Edits to a nanobody directed at a Thiohalocapsa marina LysM protein

The starting design is a 121-residue nanobody (VHH) that the modelling cannot place with confidence on its target, a LysM peptidoglycan-binding domain-containing protein from Thiohalocapsa marina. All structures here, and all judgements of whether an edit helps or harms binding, are computed rather than measured.

Target sequence, possibly one domain of the protein: MTDQVPDQGAAQRAAQDSAMIPVPVIYEVLADDTLSRISAKVYGDANAWRRIFEANRDLLDSPDDLSLGMKLVIP

Starting binder: QVQLQESGGGLEQPGGSLRLSCATSGVIISNYVTGWYRQAPGKQRELVATFGFGSITFYADFVEGRFTISRDNAKNTVYLQMNGLRPEDTAVYYCHALRLGYDDDDYYQYWGQGTQVTVSS

Residues are numbered sequentially along each chain, not by an antibody scheme. Each variant is made from, and compared with, the best binder so far, called the parent sequence.

1. For Leu100→Arg, Gly101→Met and Gln109→Ser, all in the binder's CDR3 loop, the call is that predicted binding is down. The edits add positive charge and remove a flexible glycine, but neither design has a reliable placement, so contacts cannot explain the decline.

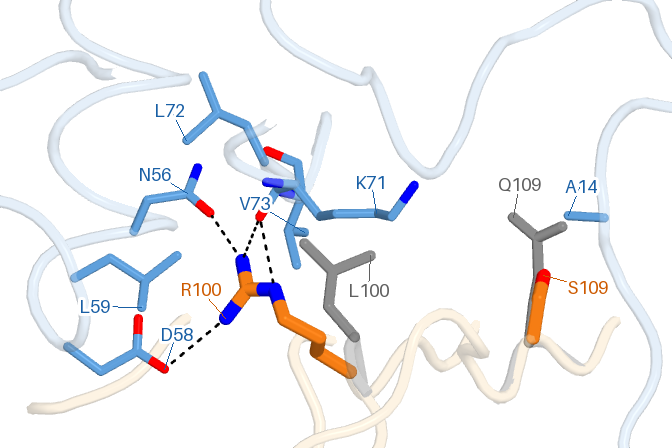
Leu100→Arg and Gln109→Ser with target Asn56, Asp58 and Leu59, the old binder laid onto the new pose (old side chains gray, new ones orange, target residues blue). Dashes in these pictures mark polar contacts in a single prediction; the text counts only contacts that most of the models share.

2. The verdict on Phe58→Val in CDR2 with Leu100→Phe in CDR3 is that modelled binding worsens. One loop loses an aromatic ring and the other gains one. The binder's position stays uncertain, leaving the cause open.

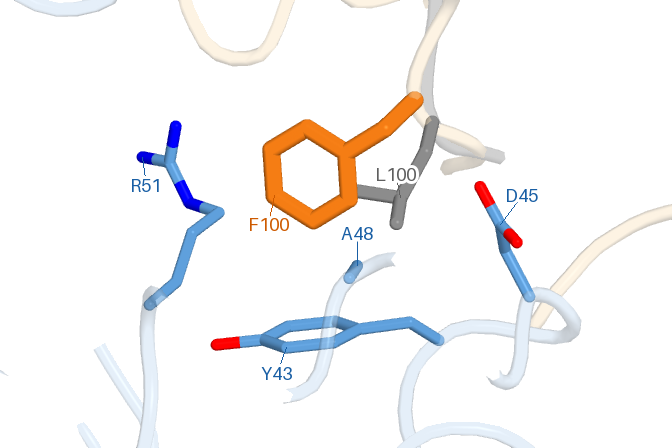
Leu100→Phe with target Tyr43, Asp45, Ala48 and Arg51.

3. Should the binder carry Gly26→Pro, Val33→Ile and Tyr108→Asn, its affinity is expected to fall. CDR1 gains rigidity and bulk while CDR3 loses a ring, but again there is no dependable interface to interpret. The starting design remains the parent sequence.

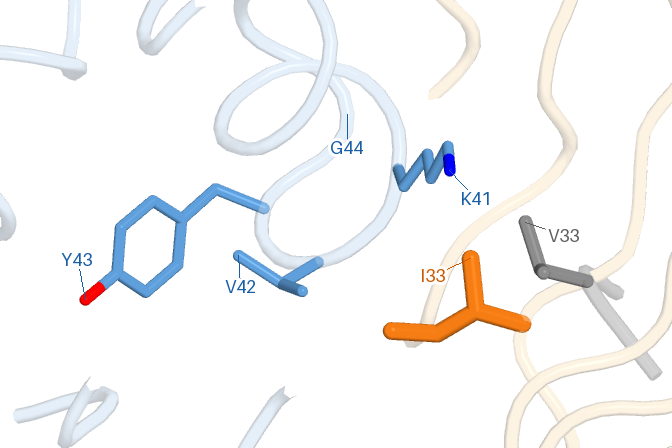
Val33→Ile with target Lys41, Val42, Tyr43 and Gly44.

4. For Phe53→Lys in CDR2 and Tyr107→Asp in CDR3, computed binding is up. The binder now adopts a defined pose, with Asp107 forming a salt bridge to target Arg51, while Lys53 makes no consistent contact. The charge pair, which tyrosine cannot supply, plausibly anchors the loop, although the edits are not tested separately. Both are carried forward.

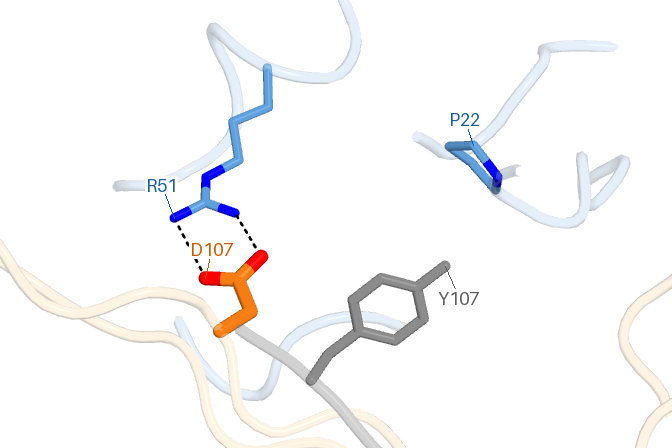
Tyr107→Asp with target Pro22 and Arg51.

5. With Ile28→Thr and Leu98→Gly in the binder, the verdict is much worse predicted binding. In the parent sequence, Ile28 rests against target Asp3 and Leu98 against target Tyr43; the variant cannot be placed reliably. Glycine leaves no side chain to cover the tyrosine ring and may also loosen CDR3.

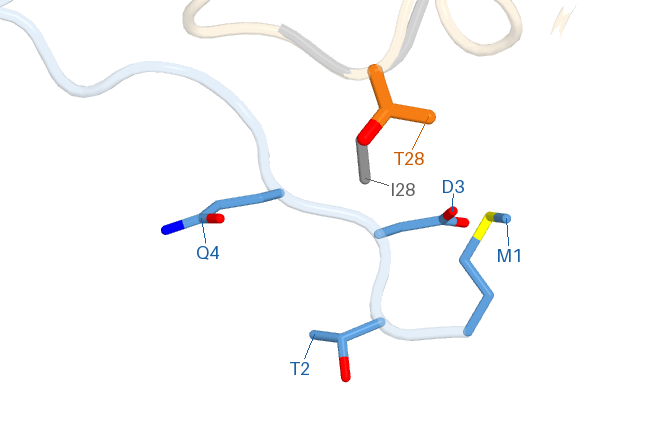
Ile28→Thr, laid onto the earlier pose, with target Met1 through Gln4.

6. Should the binder carry Asp107→Gln and Tyr110→Phe, its modelled affinity drops sharply. Asp107 pairs with target Arg51 in the parent sequence, whereas Tyr110 only grazes target Pro6. The variant has no settled pose. Neutral glutamine cannot form a salt bridge, which makes that edit the likelier cause.

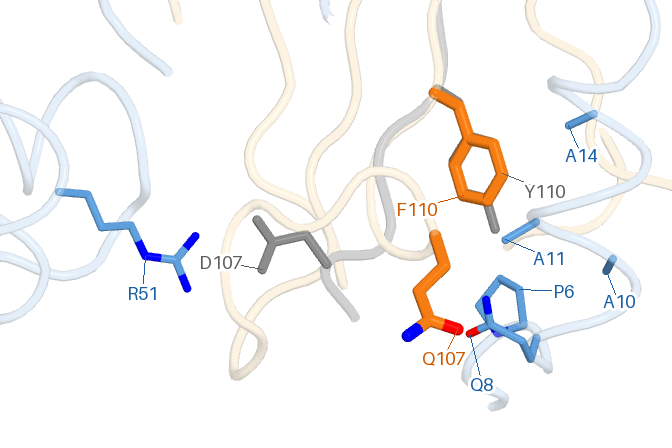
Asp107→Gln and Tyr110→Phe, laid onto the earlier pose, with target Pro6, Gln8 and Arg51.

7. The call for Ile28→Thr with Leu98→Ile is that predicted binding is up. The pose shifts, Thr28 gives up the contact with target Asp3, and Ile98 lies against target Tyr43 as leucine does. Variant 5 differs from this one only at position 98, so isoleucine is clearly favored over glycine there, probably because it covers the ring. Both edits join the parent sequence.

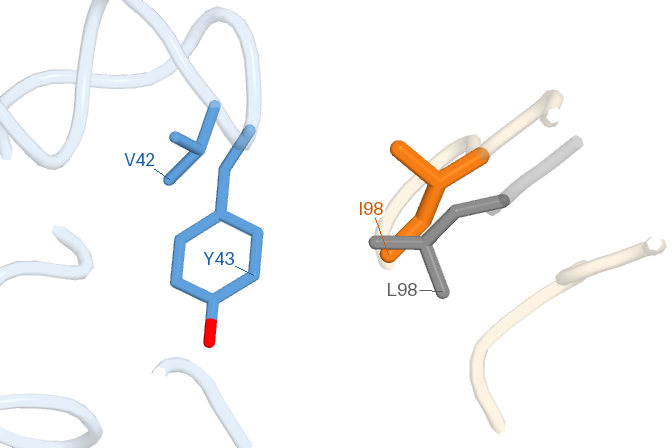
Leu98→Ile with target Val42 and Tyr43.

8. The verdict on Phe58→Asn, Arg99→Lys and Tyr102→Ser is improved computed binding. Phe58 touches target Tyr27, Leu30 and Lys41, of which Asn58 keeps only Lys41. Ser102 loses the tyrosine's hydrogen bond and packing with target Asp45, and position 99 has no stable contact either way. The pose shifts, and the binder's Gly101 backbone no longer hydrogen-bonds to target Arg51. These losses do not explain the gain. All three edits are carried forward.

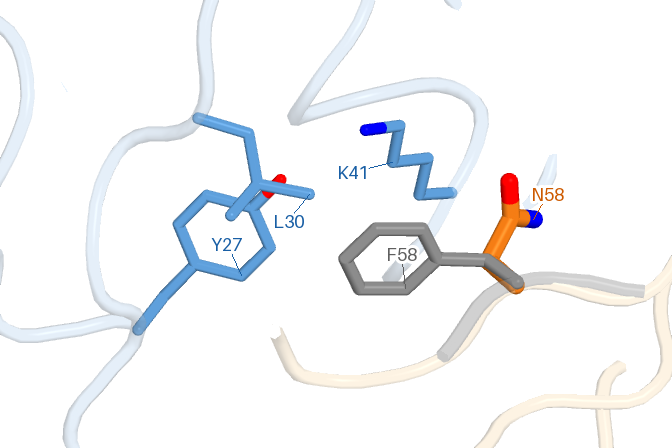
Phe58→Asn with target Tyr27, Leu30 and Lys41.

9. Should the binder carry Ile98→Thr, Gly101→Ile and Asp107→Ser, its affinity is predicted to fall steeply. No trustworthy pose remains. Threonine offers target Tyr43 less hydrophobic surface, serine cannot keep the salt bridge to target Arg51, and isoleucine adds bulk where glycine has no regular contact. Any of these could contribute.

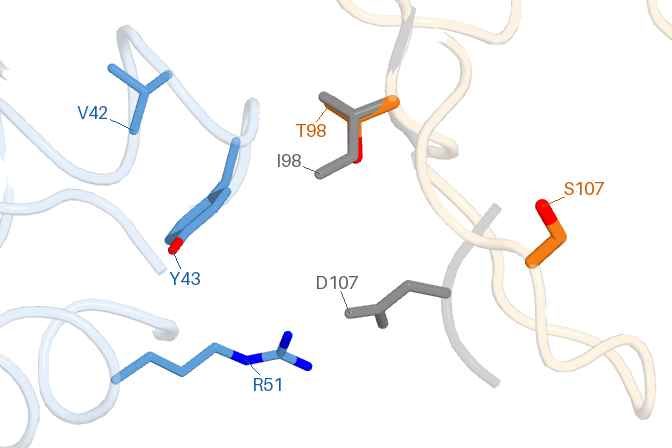
Asp107→Ser and Ile98→Thr, laid onto the earlier pose, with target Val42, Tyr43 and Arg51.

10. For Leu100→Ala with Asp107→Ser, modelled binding is far down. In the parent sequence, Leu100 sits against target Tyr43 and Arg51 while Asp107 pairs with that same arginine. Removing both the hydrophobic bulk and the opposing charge may be why the variant finds no clear position.

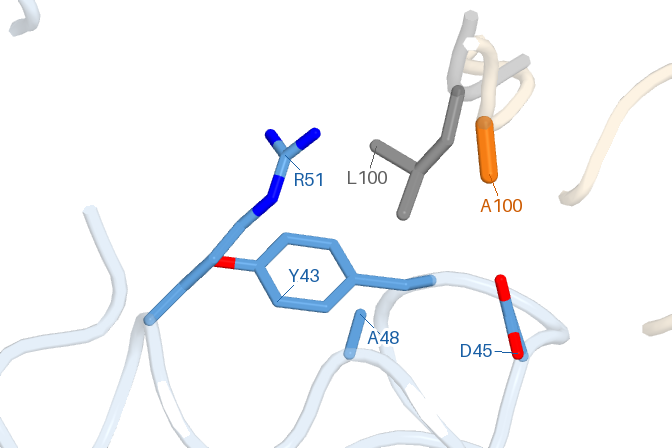
Leu100→Ala, laid onto the earlier pose, with target Tyr43, Asp45, Ala48 and Arg51.

11. With Val33→Ala, Lys53→Asn and Asn58→Phe, the verdict is much weaker predicted binding. The binder sits differently. Position 33 moves from target Tyr43 to Gly44, and the hydrogen bond from Lys53 to the target Gly44 backbone gives way to one between the two backbones. Phe58 touches target Ala40 as well as Lys41. Alanine may be too short to support the tyrosine, though the altered pose obscures each edit's share.

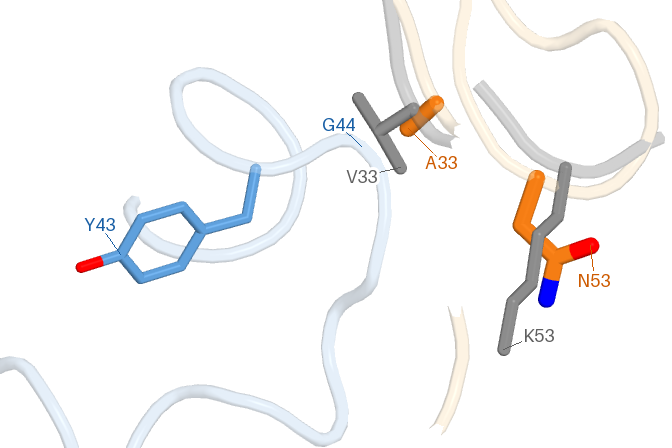
Val33→Ala and Lys53→Asn with target Tyr43 and Gly44, the old binder laid onto the new pose.

12. Should the binder carry Val33→Ile and Lys53→Leu, a large fall in affinity is expected. Its placement becomes uncertain. Leucine's side chain cannot reproduce the lysine's hydrogen bond to the target Gly44 backbone, and isoleucine may crowd target Tyr43 where valine fits.

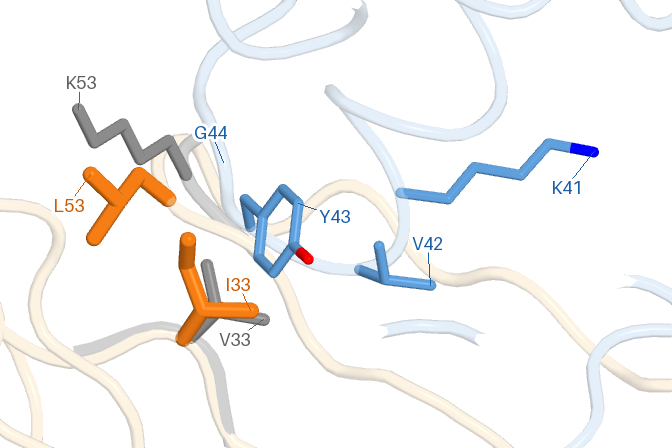
Val33→Ile and Lys53→Leu, laid onto the earlier pose, with target Lys41 through Gly44.

13. The call for Val33→Ser, Ile98→Leu and Leu100→Glu is that computed binding is sharply down. All three original side chains press on target Tyr43, and the variant has no dependable pose. Serine and glutamate probably make the ring's surroundings too polar, and any attraction between glutamate and target Arg51 seems insufficient to compensate.

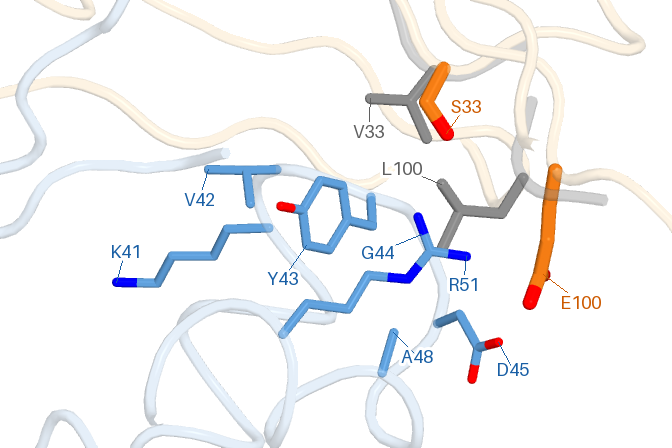
Leu100→Glu and Val33→Ser, laid onto the earlier pose, with target Tyr43, Asp45 and Arg51.

14. The verdict on Ile98→Leu with Tyr108→Asp is that predicted binding worsens. Leu98 still meets target Tyr43, but the pose shifts and the binder's Val33 loses that residue. Position 108 has no persistent contact before or after. Isoleucine's branching near the backbone may seat the binder better, although an indirect effect of Asp108 is also possible.

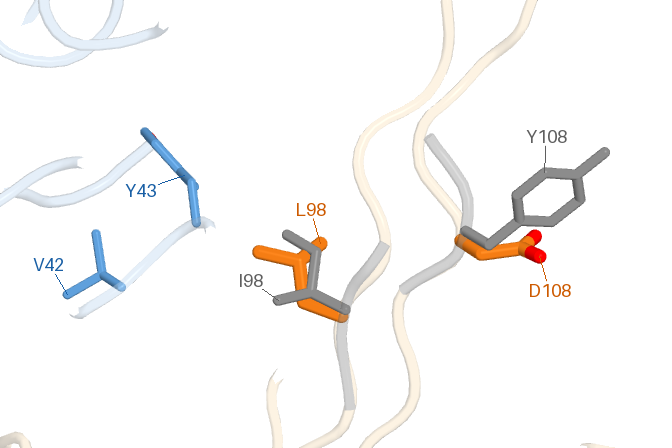
Ile98→Leu and Tyr108→Asp with target Val42 and Tyr43.

15. Should the binder carry Asn58→Phe and Leu100→Ile, its modelled affinity falls. Phe58 retains the contact with target Lys41, Ile100 reaches target Asp45 in addition to Tyr43 and Arg51, and the binder's Gly101 backbone regains its hydrogen bond to Arg51. The added contacts offer no explanation for the decline.

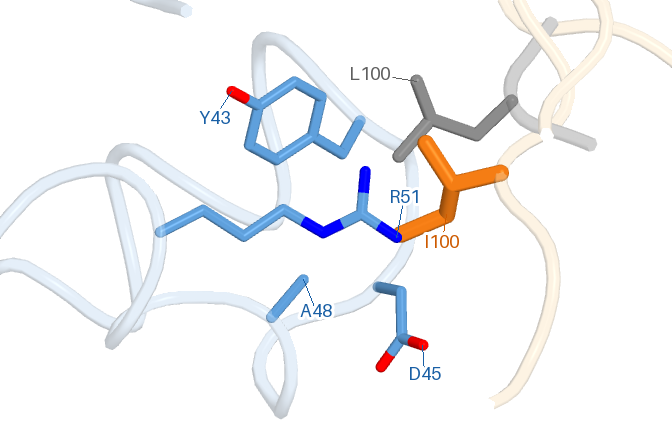
Leu100→Ile with target Tyr43, Asp45, Ala48 and Arg51.

16. For Thr50→Arg and Asp107→His, predicted binding is down by a wide margin. Thr50 hydrogen-bonds to the backbone of target Lys41, in a space that may not admit a long, charged arginine. Histidine, mostly neutral, is a poor substitute in the salt bridge to target Arg51. The variant can no longer be positioned with confidence.

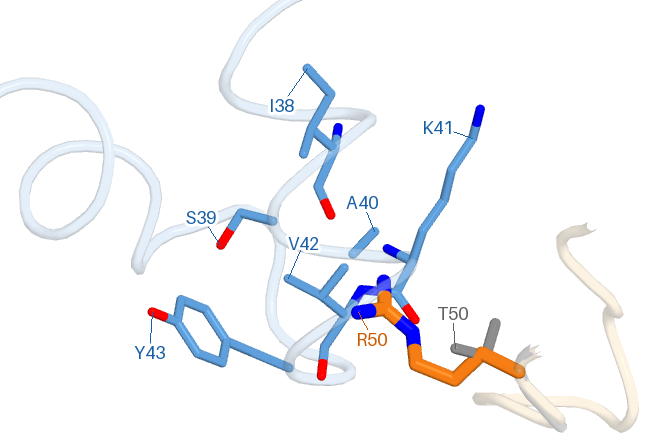
Thr50→Arg, laid onto the earlier pose, with target Ile38 through Tyr43.

17. With Tyr59→Thr and Ile98→Met, the verdict is much worse computed binding. Position 59 only brushes target Leu30 in either form, and Met98 stays against target Tyr43, but the pose shifts. The binder's Arg45 loses target Val23, its Leu100 trades target Arg51 for Asp45, and its Asn58 gains a hydrogen bond to target Lys41. The longer methionine may be displacing the binder, though its effect is not isolated.

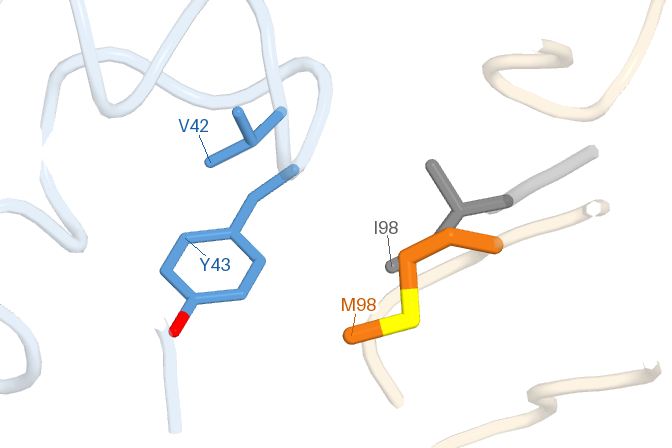
Ile98→Met with target Val42 and Tyr43.

The best design overall is variant 8, which carries Ile28→Thr, Phe53→Lys, Phe58→Asn, Leu98→Ile, Arg99→Lys, Tyr102→Ser and Tyr107→Asp. Its predicted binding is far better than that of the starting design, and its interface is modelled with moderate confidence.

Final binder: QVQLQESGGGLEQPGGSLRLSCATSGVTISNYVTGWYRQAPGKQRELVATFGKGSITNYADFVEGRFTISRDNAKNTVYLQMNGLRPEDTAVYYCHAIKLGSDDDDDYQYWGQGTQVTVSS

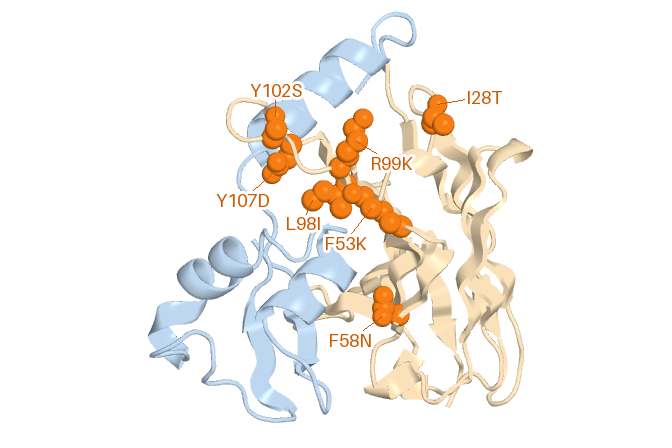
The final complex, with the target pale blue, the binder pale orange and side chains that differ from the start as orange spheres.

The predictions favor a binder that surrounds target Tyr43 with medium-sized aliphatic side chains, namely Val33, Ile98 and Leu100, and meets target Arg51 with a negative charge, Asp107. In CDR2, they favor polar residues: Thr50 and Lys53 hydrogen-bond to the target backbone at Lys41 and Gly44, respectively, and Asn58 rests against Lys41. Unedited framework residues complete the interface. The binder's Tyr37, Gln44, Arg45 and Trp111 cover the target patch of Val23, Val25 and Ile26, its Arg45 and Leu47 form backbone hydrogen bonds with target Ile26, and its Asp61 touches target Leu30.

Because every variant combines edits, preferences at single positions are largely inferred. The predictions disfavor removing the charge at binder position 107, placing very small or polar residues at 33, 98 or 100, putting arginine at 50, and replacing the lysine at 53. Even conservative swaps of Val33, Ile98 or Leu100 appear only in poorer variants, which suggests that the shape of the fit around target Tyr43 matters more than added contacts.